A tryptophan near the C-terminus of the target, a Sel1 repeat family protein from Spirochaetaceae, stands out in the mostly helical site addressed by this 119-residue nanobody (VHH). None of these binders has been made or assayed, so structures and binding effects alike are computed.

Target sequence: MVDNNKKKTIFNIIPEEGFIKIPKTGSVVVSSGDRVVLVRKANELMNKKDYNGAKRIYLAIEYSAGLIRLGDYYENNGNTLEALKMYKAAKAQAKLENISKKMADVLRVWLKS

Starting binder: QVQLQESGGGLVQAGGSLRLSCAASGSISNFFAMGWYRQAPGKLRELVAAIILQRLLIYADSVKGRFTISRDNAKNTVYLQMNSLKAEDTAVYYCNALLLTATSTYSYWGQGTQVTVSS

Co-folded model of the target and the binder:
Amino acid sequence: MVDNNKKKTIFNIIPEEGFIKIPKTGSVVVSSGDRVVLVRKANELMNKKDYNGAKRIYLAIEYSAGLIRLGDYYENNGNTLEALKMYKAAKAQAKLENISKKMADVLRVWLKS
Amino acid sequence: QVQLQESGGGLVQAGGSLRLSCAASGSISNFFAMGWYRQAPGKLRELVAAIILQRLLIYADSVKGRFTISRDNAKNTVYLQMNSLKAEDTAVYYCNALLLTATSTYSYWGQGTQVTVSS
């Protein structure tokens, strides 16, 4: 079968970066107690619609549920690229497959028109 | 709601160049895809060039090496640089953008700009 670069799947354009790189100057091993406090803070920021603040915390502590929640927010609001970044950082394989299938379906129709 | 406005079309001699602009009324950084279509009289509309997820560039075979698509997010504008123009490039050129949400796809079209290439 011919592997045609013109028909590359949408999966090949998913960014390799899954999250914002966080400087090590504030990076420490986070205890279970400190993690709980940070999760609560980030969830509060999400509730106040401070998505950038929440994102920084969720990425720093690698809180998958929070990153998925952000990904859903971005996807619902039409920011497909940020949604992809959040789902990749969360290692949310099912979410990545879903959004990638949707993108591929849309492109299949759009590129033929 | 997003409005797209094309400009830069006109009459040009074969071998010449034109640069088309598509100005959006809002931020273009969230669009899943933006691109250019063209339609010549009596022909079906065809894709010319597109930018997908701000990074994947796609060109029709007929324009590869001659046309370049680019964007300037600060100006909310997408460009089509058209070099080495040929008579068969004569068409109305339309800007198109796709916004993809969890539940819907929204397609936005400009009004079109005429490009005429004379021999």

Numbering runs sequentially along each chain, not by an antibody scheme. At the start, the target's Trp110 is surrounded by binder residues Ala33, Tyr37, Ala50, Ile52, Asn96 and Leu98. Each mutant is built on and compared with the parent sequence, the best design so far. Swapped residues are always the binder's, and the residues they touch are the target's.

The first mutant swaps leucine 56 to isoleucine in CDR2 and alanine 102 to glutamate in CDR3. Leu56 rests on Ile13, while Ala102 touches Glu75 and Asn76, sharing a backbone hydrogen bond with Glu75. If tested, this mutant should come out behind the parent sequence. No reliable binding mode emerges, though repulsion between the new carboxylate and the target's Glu75 is plausible.

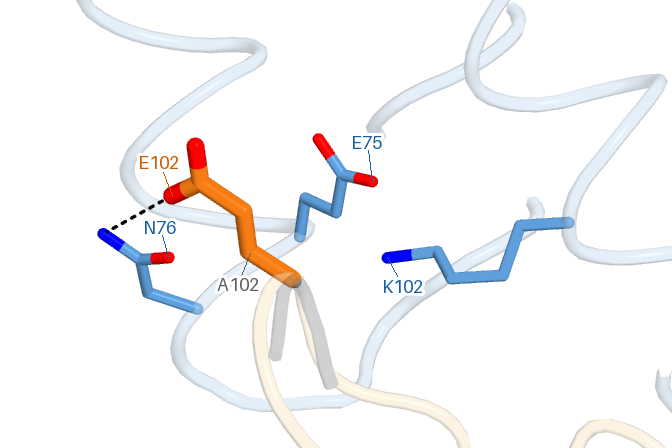
Alanine 102 to glutamate near the target's Glu75, Asn76 and Lys102, with the old side chain gray, the new one orange and target residues blue. Only one of the repeated predictions is pictured each time, with dashes for its possible hydrogen bonds; the text follows the consensus of the predictions, so the two can differ.

Phenylalanine 32 to tryptophan in CDR1 is paired with leucine 100 to methionine in CDR3. Phe32 lies against Met103, Val106 and Leu107, and Leu100 against Lys102 and Met103. Predicted recognition of the target is poorer than in the parent sequence. Both replacements keep those partners and add packing against Thr80, while the binder's Asn30 changes hydrogen-bond partners. The contacts do not explain the decline.

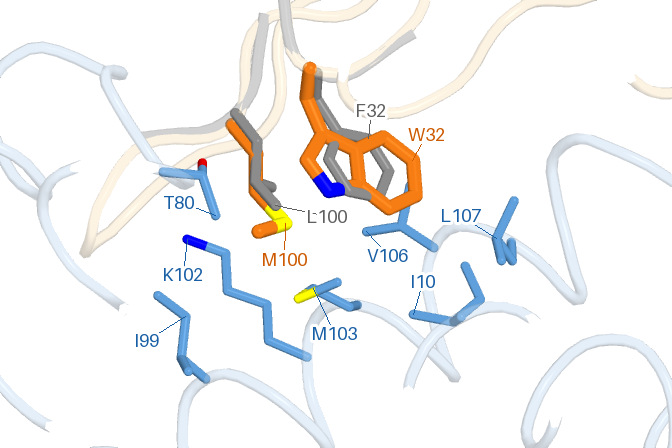
Phenylalanine 32 to tryptophan and leucine 100 to methionine, with the target's Thr80, Met103 and Leu107.

In CDR2, alanine 50 to tyrosine accompanies isoleucine 52 to phenylalanine. Both original residues touch Trp110, and Ile52 also meets Leu107. Modelled binding after these swaps is far worse than that of the parent sequence. The binder cannot be placed with confidence, perhaps because the added rings fill space that the target's tryptophan needs.

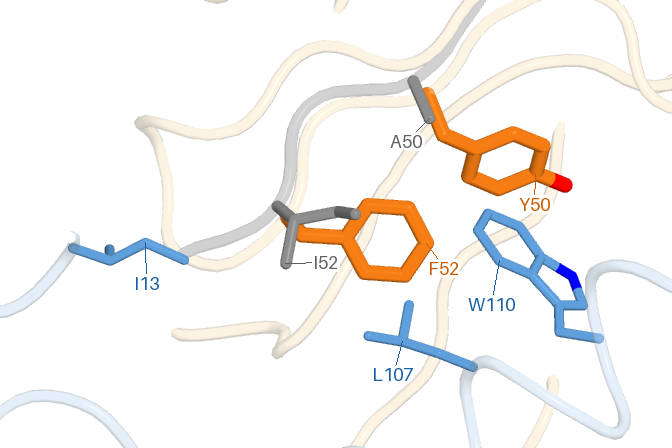
Alanine 50 to tyrosine and isoleucine 52 to phenylalanine, with the target's Leu107 and Trp110.

Two CDR3 swaps follow, leucine 100 to isoleucine and threonine 105 to isoleucine. Leu100 contacts Lys102 and Met103 and hydrogen-bonds to Thr80 through its backbone, while Thr105 only grazes Val106. The expected effect is to reduce binding relative to the parent sequence. Both isoleucines contact Val106, but position 100 loses Met103 and the Thr80 bond. Branching close to the backbone may seat this loop less well.

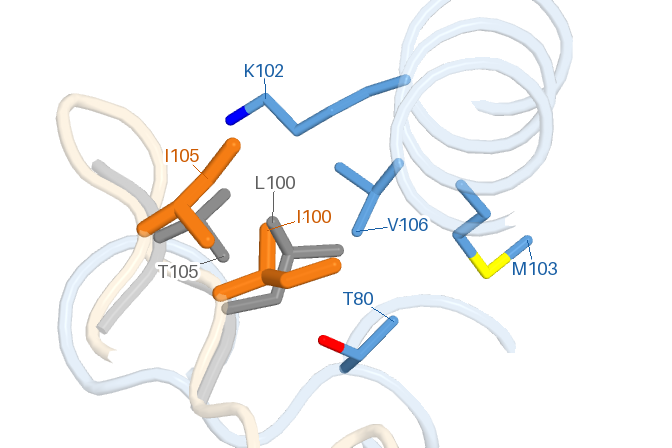
Leucine 100 and threonine 105 to isoleucine, with the target's Thr80, Met103 and Val106.

Another mutant takes leucine 53 to methionine and leucine 56 to tyrosine. Both CDR2 leucines touch Ile13, and Leu53 also reaches Thr80 and Leu81. The predicted outcome for binding is a decline. Met53 trades Thr80 for Met103, and Tyr56 lies along Ile13, Ile14 and Pro15, hydrogen-bonding to that stretch of backbone. The interface looks richer, so the contacts offer no clear reason.

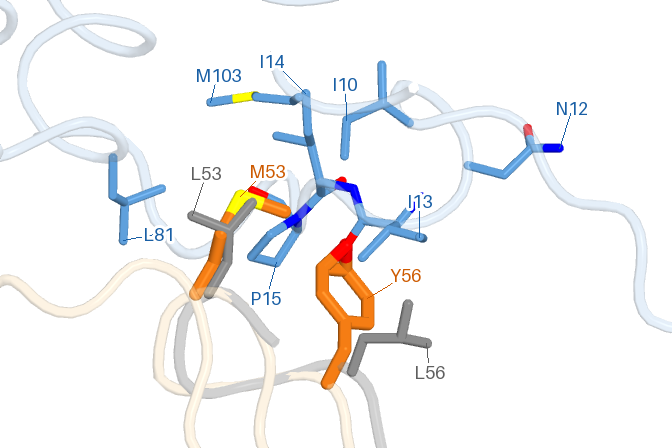
Leucine 53 to methionine and leucine 56 to tyrosine, with the target's Ile13, Pro15 and Leu81.

Leucine 98 to aspartate comes with leucine 99 to isoleucine in CDR3. Leu98 leans on Trp110 and Leu99 on Gly78. In a test, this mutant should fall far behind the parent sequence. No dependable complex is found. Burying a carboxylate against the target's tryptophan would be costly, although the isoleucine may contribute too.

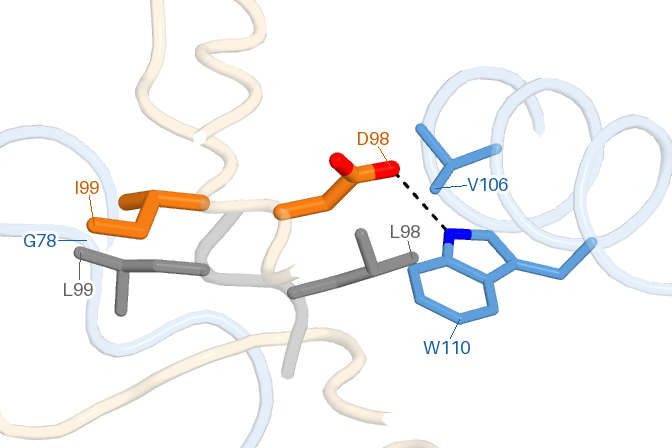
Leucine 98 to aspartate and leucine 99 to isoleucine, with the target's Gly78 and Trp110.

Arginine 55 to glutamate in CDR2 is combined with serine 104 to glycine in CDR3. Arg55 rests against Pro15, while Ser104 has no lasting partner. Computed recognition is weaker than in the parent sequence. Neither new residue holds on to the target, so the cost may lie in the lost Pro15 contact or a more flexible CDR3.

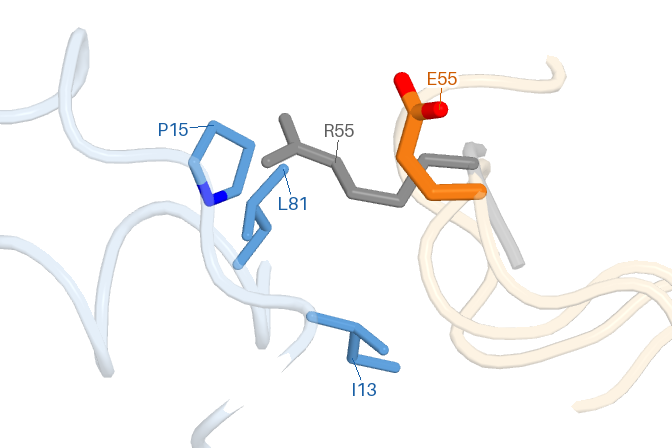
Arginine 55 to glutamate, with the target's Ile13, Pro15 and Leu81.

The next swaps are phenylalanine 32 to leucine and leucine 99 to arginine. Phe32 covers Met103, Val106 and Leu107, and Leu99 sits on Gly78. Predicted binding is better than that of the parent sequence, and both swaps are carried forward. Leu32 keeps Met103 and Leu107, while Arg99 keeps Gly78 and hydrogen-bonds to the Asn77 backbone. The binder's Leu53 and Leu98 gain Met103 and Val106 respectively, although its Ile52 leaves Trp110. A smaller residue at 32 may let its neighbors settle, or the arginine may help anchor CDR3.

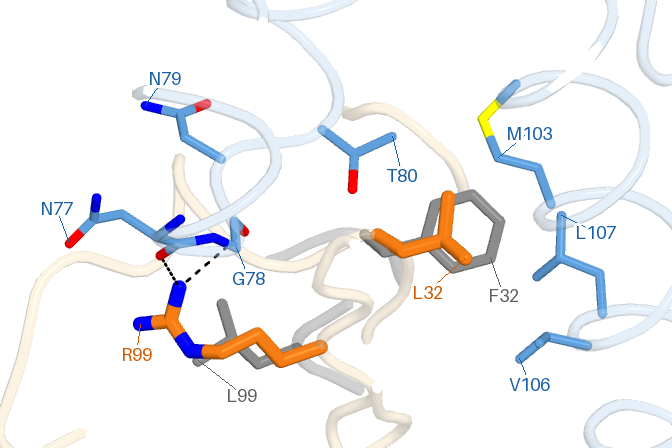
Phenylalanine 32 to leucine and leucine 99 to arginine, with the target's Asn77, Gly78, Met103 and Leu107.

Leucine 32 to glycine is then tried with arginine 55 to leucine. Leu32 contacts Met103 and Leu107, whereas Arg55 now only brushes Ile13 and Pro15. These swaps are expected to reduce binding sharply relative to the parent sequence. The binder's placement becomes uncertain, plausibly because glycine leaves a hydrophobic patch of the target helix uncovered.

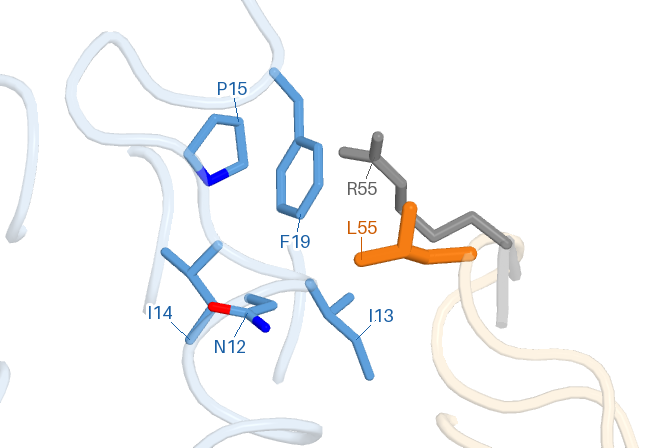
Arginine 55 to leucine, with the mutant laid onto the earlier pose near the target's Ile13 and Pro15.

Arginine 55 to phenylalanine goes with alanine 102 to glycine. Arg55 skims Ile13 and Pro15, while Ala102 touches Glu75 and Asn76 and makes backbone hydrogen bonds to Glu75 and the target's Lys102. The computed outcome for binding is a steep decline. The binder docks differently, with Phe55 on Thr80, Leu81 and Leu84, and Gly102 detached. The ring may favor a competing arrangement just as CDR3 loses an anchor.

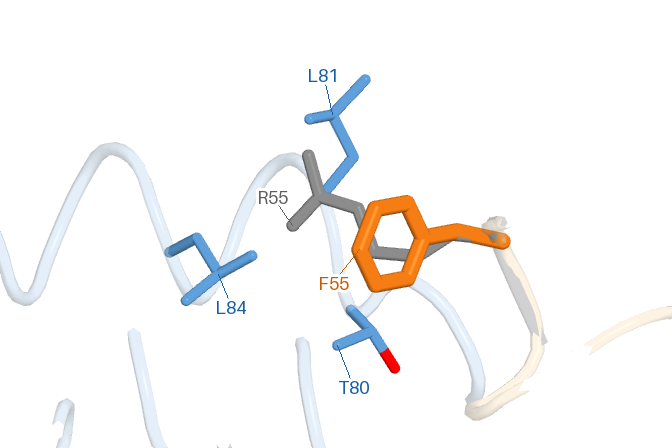
Arginine 55 to phenylalanine, with the old binder laid onto the new pose beside the target's Thr80, Leu81 and Leu84.

Glycine 35 to arginine in CDR1 joins alanine 50 to proline. Gly35 scarcely reaches Trp110, while Ala50 sits against it. If assayed, this mutant should trail the parent sequence by a wide margin. Arg35 contacts Trp110 and hydrogen-bonds to its backbone and to Ser113, but Pro50 and the binder's Tyr37 lose their hold on Trp110. The new bonds seem a poor exchange for the original pocket.

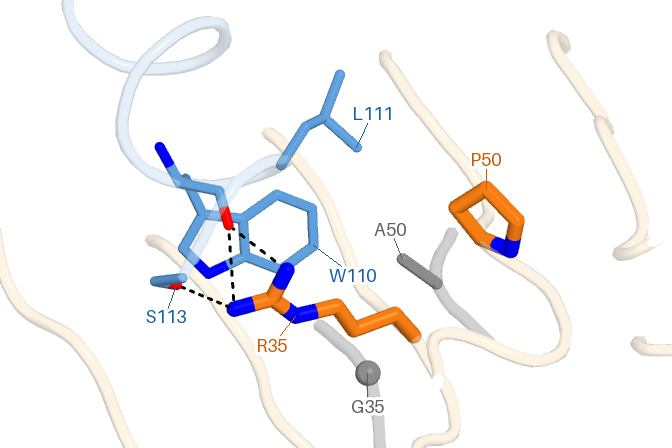
Glycine 35 to arginine and alanine 50 to proline, with the target's Trp110 and Ser113.

Leucine 100 to tyrosine and threonine 101 to tryptophan alter neighbors in CDR3. Leu100 engages Thr80, Lys102 and Met103, and Thr101 touches Gly78. Modelled recognition is poorer than in the parent sequence. Tyr100 gives up Thr80 and Met103 for Val106, Trp101 covers Asn77 and Gly78, and the binder's Arg99 loses its hydrogen bond. The bulky rings probably displace the loop.

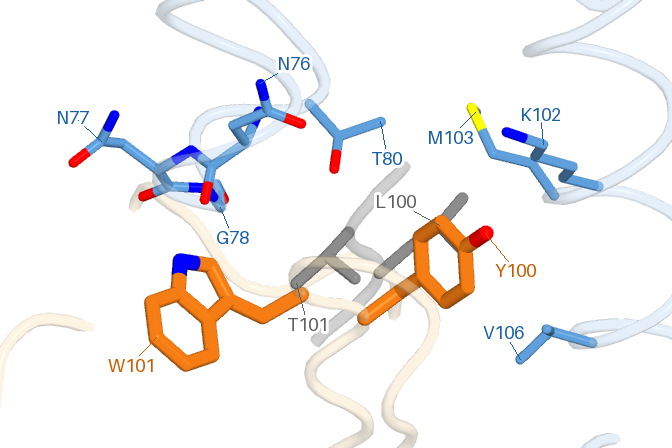
Leucine 100 to tyrosine and threonine 101 to tryptophan, with the target's Asn77, Gly78, Lys102 and Val106.

Serine 29 to asparagine in CDR1 is paired with threonine 105 to serine. Ser29 lightly touches Asn79, and Thr105 now rests on Val106. Binding is predicted to be better than that of the parent sequence, and both swaps are kept. Asn29 only grazes Gly78 and Asn79, and Ser105 stays on Val106. The binder's Leu32 gains Thr80 and its Leu100 gains Val106, while its Asn30 releases Asn79. Any benefit may therefore be indirect, through the seating of those leucines.

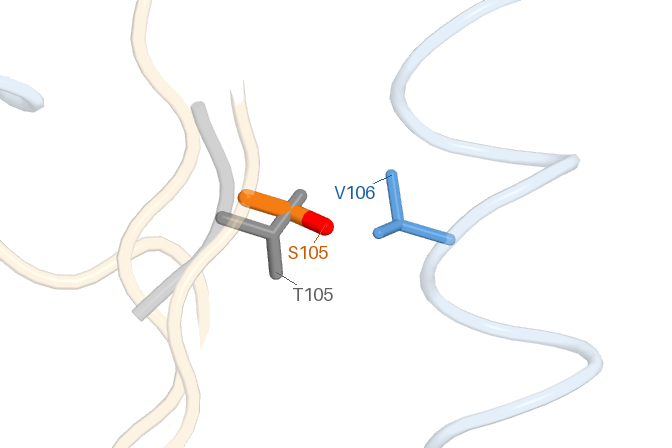
Threonine 105 to serine, beside the target's Val106.

Next come leucine 32 to tyrosine and, in CDR2, glutamine 54 to phenylalanine. Leu32 touches Thr80, Met103 and Leu107, while Gln54 hydrogen-bonds to Asn79 and meets Leu81. The predicted effect is to reduce binding greatly. Tyr32 bonds to the Met103 backbone but loses Thr80, and Phe54 keeps only Leu81. A poorly fitting ring at 32 or the missing amide at 54 could be responsible.

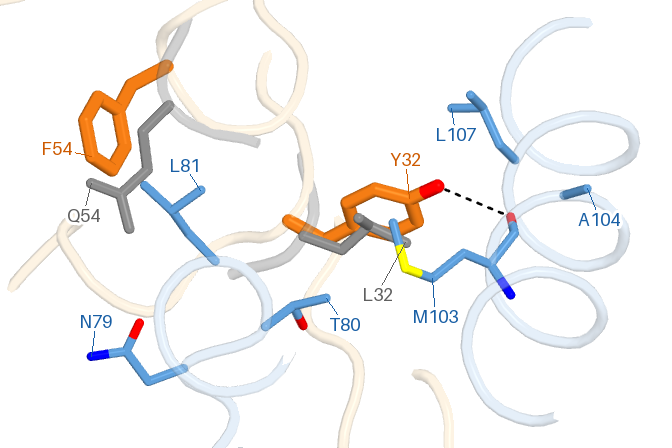
Leucine 32 to tyrosine and glutamine 54 to phenylalanine, with the target's Asn79, Leu81 and Met103.

Leucine 32 to phenylalanine is combined with arginine 55 to isoleucine. Leu32 sits among Thr80, Met103 and Leu107, and Arg55 now lies near the similarly charged Lys85. The modelled outcome for binding is a large decline. Phe32 keeps the same partners, Ile55 finds none, and the binder's Arg45 loses its hydrogen bond to Ser113. These contacts hardly explain so large a drop, though it fits a preference for leucine at 32.

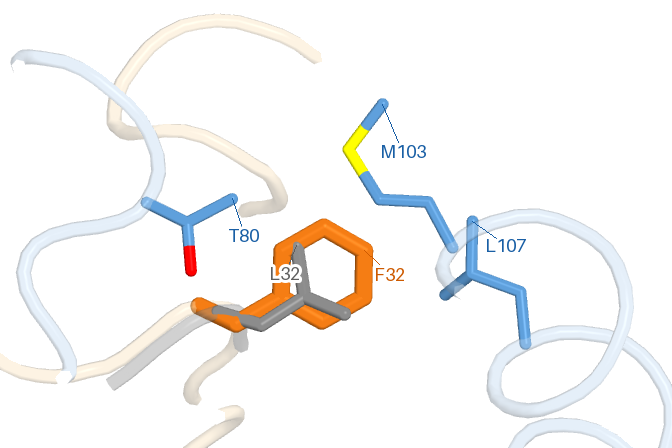
Leucine 32 to phenylalanine, with the target's Thr80, Met103 and Leu107.

In CDR3, asparagine 96 to histidine accompanies leucine 98 to glutamine. Asn96 touches and hydrogen-bonds to Trp110, and Leu98 contacts Val106 and Trp110. If tested, this mutant should come out about level with the parent sequence, which is retained. His96 still touches Trp110 without the bond, while Gln98 keeps the leucine's contacts and bonds to Trp110 itself. One swap may compensate for the other.

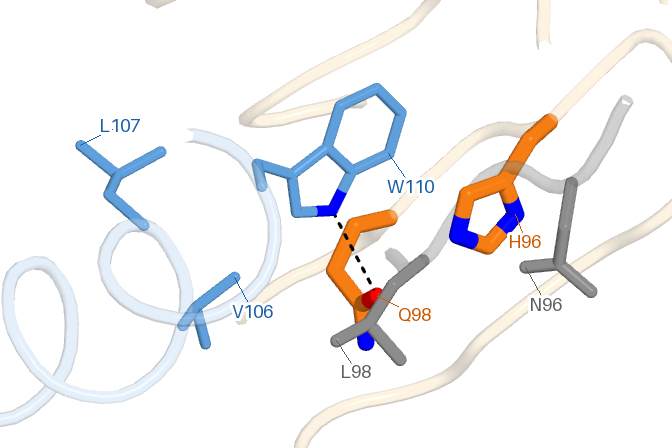
Asparagine 96 to histidine and leucine 98 to glutamine, with the target's Val106 and Trp110.

Leucine 100 to glycine is tried with serine 105 to arginine. Leu100 spans Lys102, Met103 and Val106, and Ser105 touches Val106. Predicted recognition is far poorer than in the parent sequence. No trustworthy arrangement results. Glycine removes a hydrophobic side chain, and arginine may be too large or too positive near the target's Lys102.

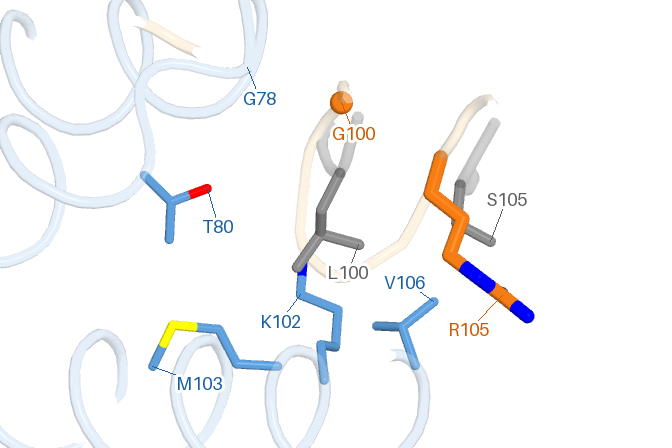
Leucine 100 to glycine and serine 105 to arginine, laid onto the earlier pose with the target's Lys102, Met103 and Val106.

Arginine 55 to glutamine comes with leucine 56 to isoleucine. Arg55 lies close to Lys85, and Leu56 no longer has a steady partner. Computed binding is better than that of the parent sequence, and both swaps are kept. Gln55 just brushes Leu81, and Ile56 makes no lasting contact. Relief of charge repulsion may help, but the Ile55 mutant also removes that charge and fares badly, so a polar replacement or the accompanying swap presumably matters.

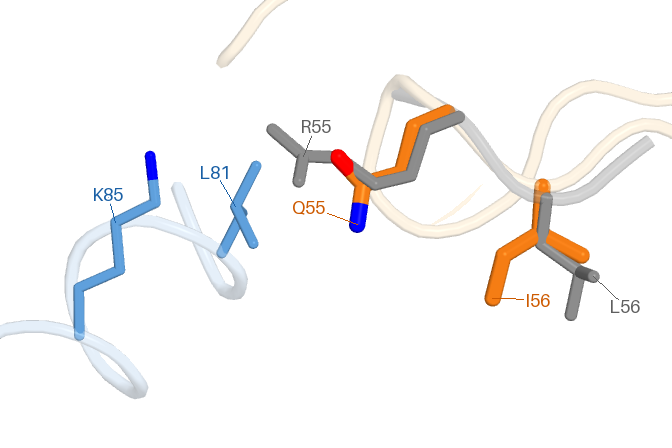
Arginine 55 to glutamine and leucine 56 to isoleucine, with the target's Leu81 and Lys85.

This mutant is the best design overall, carrying Asn29, Leu32, Gln55, Ile56, Arg99 and Ser105. It is predicted to bind far better than the starting binder, and its interface is modelled with confidence.

Final binder: QVQLQESGGGLVQAGGSLRLSCAASGSINNFLAMGWYRQAPGKLRELVAAIILQQILIYADSVKGRFTISRDNAKNTVYLQMNSLKAEDTAVYYCNALRLTATSSYSYWGQGTQVTVSS

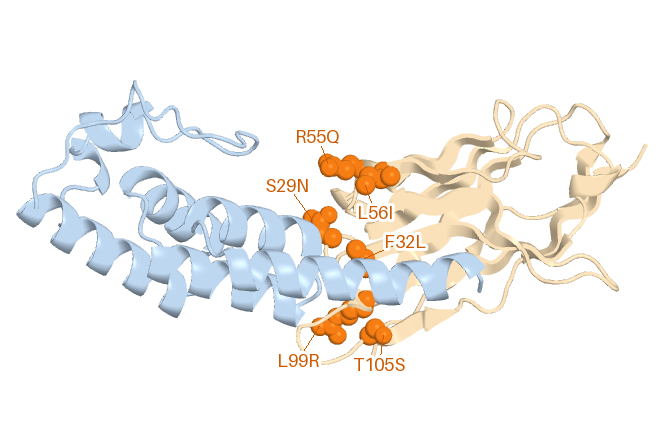
The final complex, with the target pale blue, the binder pale orange and side chains that differ from the start as orange spheres.

The predictions favor a binder that encloses the target's Trp110 without crowding it. That means small binder residues at 33, 35 and 50, framework Tyr37 bonding to the tryptophan's backbone, and uncharged packing with a hydrogen bond from 96 and 98, where asparagine with leucine and histidine with glutamine do about equally well. The target's hydrophobic surface of Leu81, Leu84, Met103, Val106 and Leu107 is best matched by aliphatic side chains, namely the binder's Leu32, Ile52, Leu53 and Leu100.

At the rim, the models favor polar binder residues: Arg99 reaching the target's Asn77 backbone, Gln54 bonding to its Asn79, and neutral Gln55 near its Lys85. They also keep the binder's Ala102 against the target's Glu75. They disfavor mutants with rings at 32, 50, 52 or 100, glycine at 32, 100 or 102, acids at 98 or 102, or hydrophobic residues at 55. Because every swap comes with a partner, these single-position preferences remain inferences.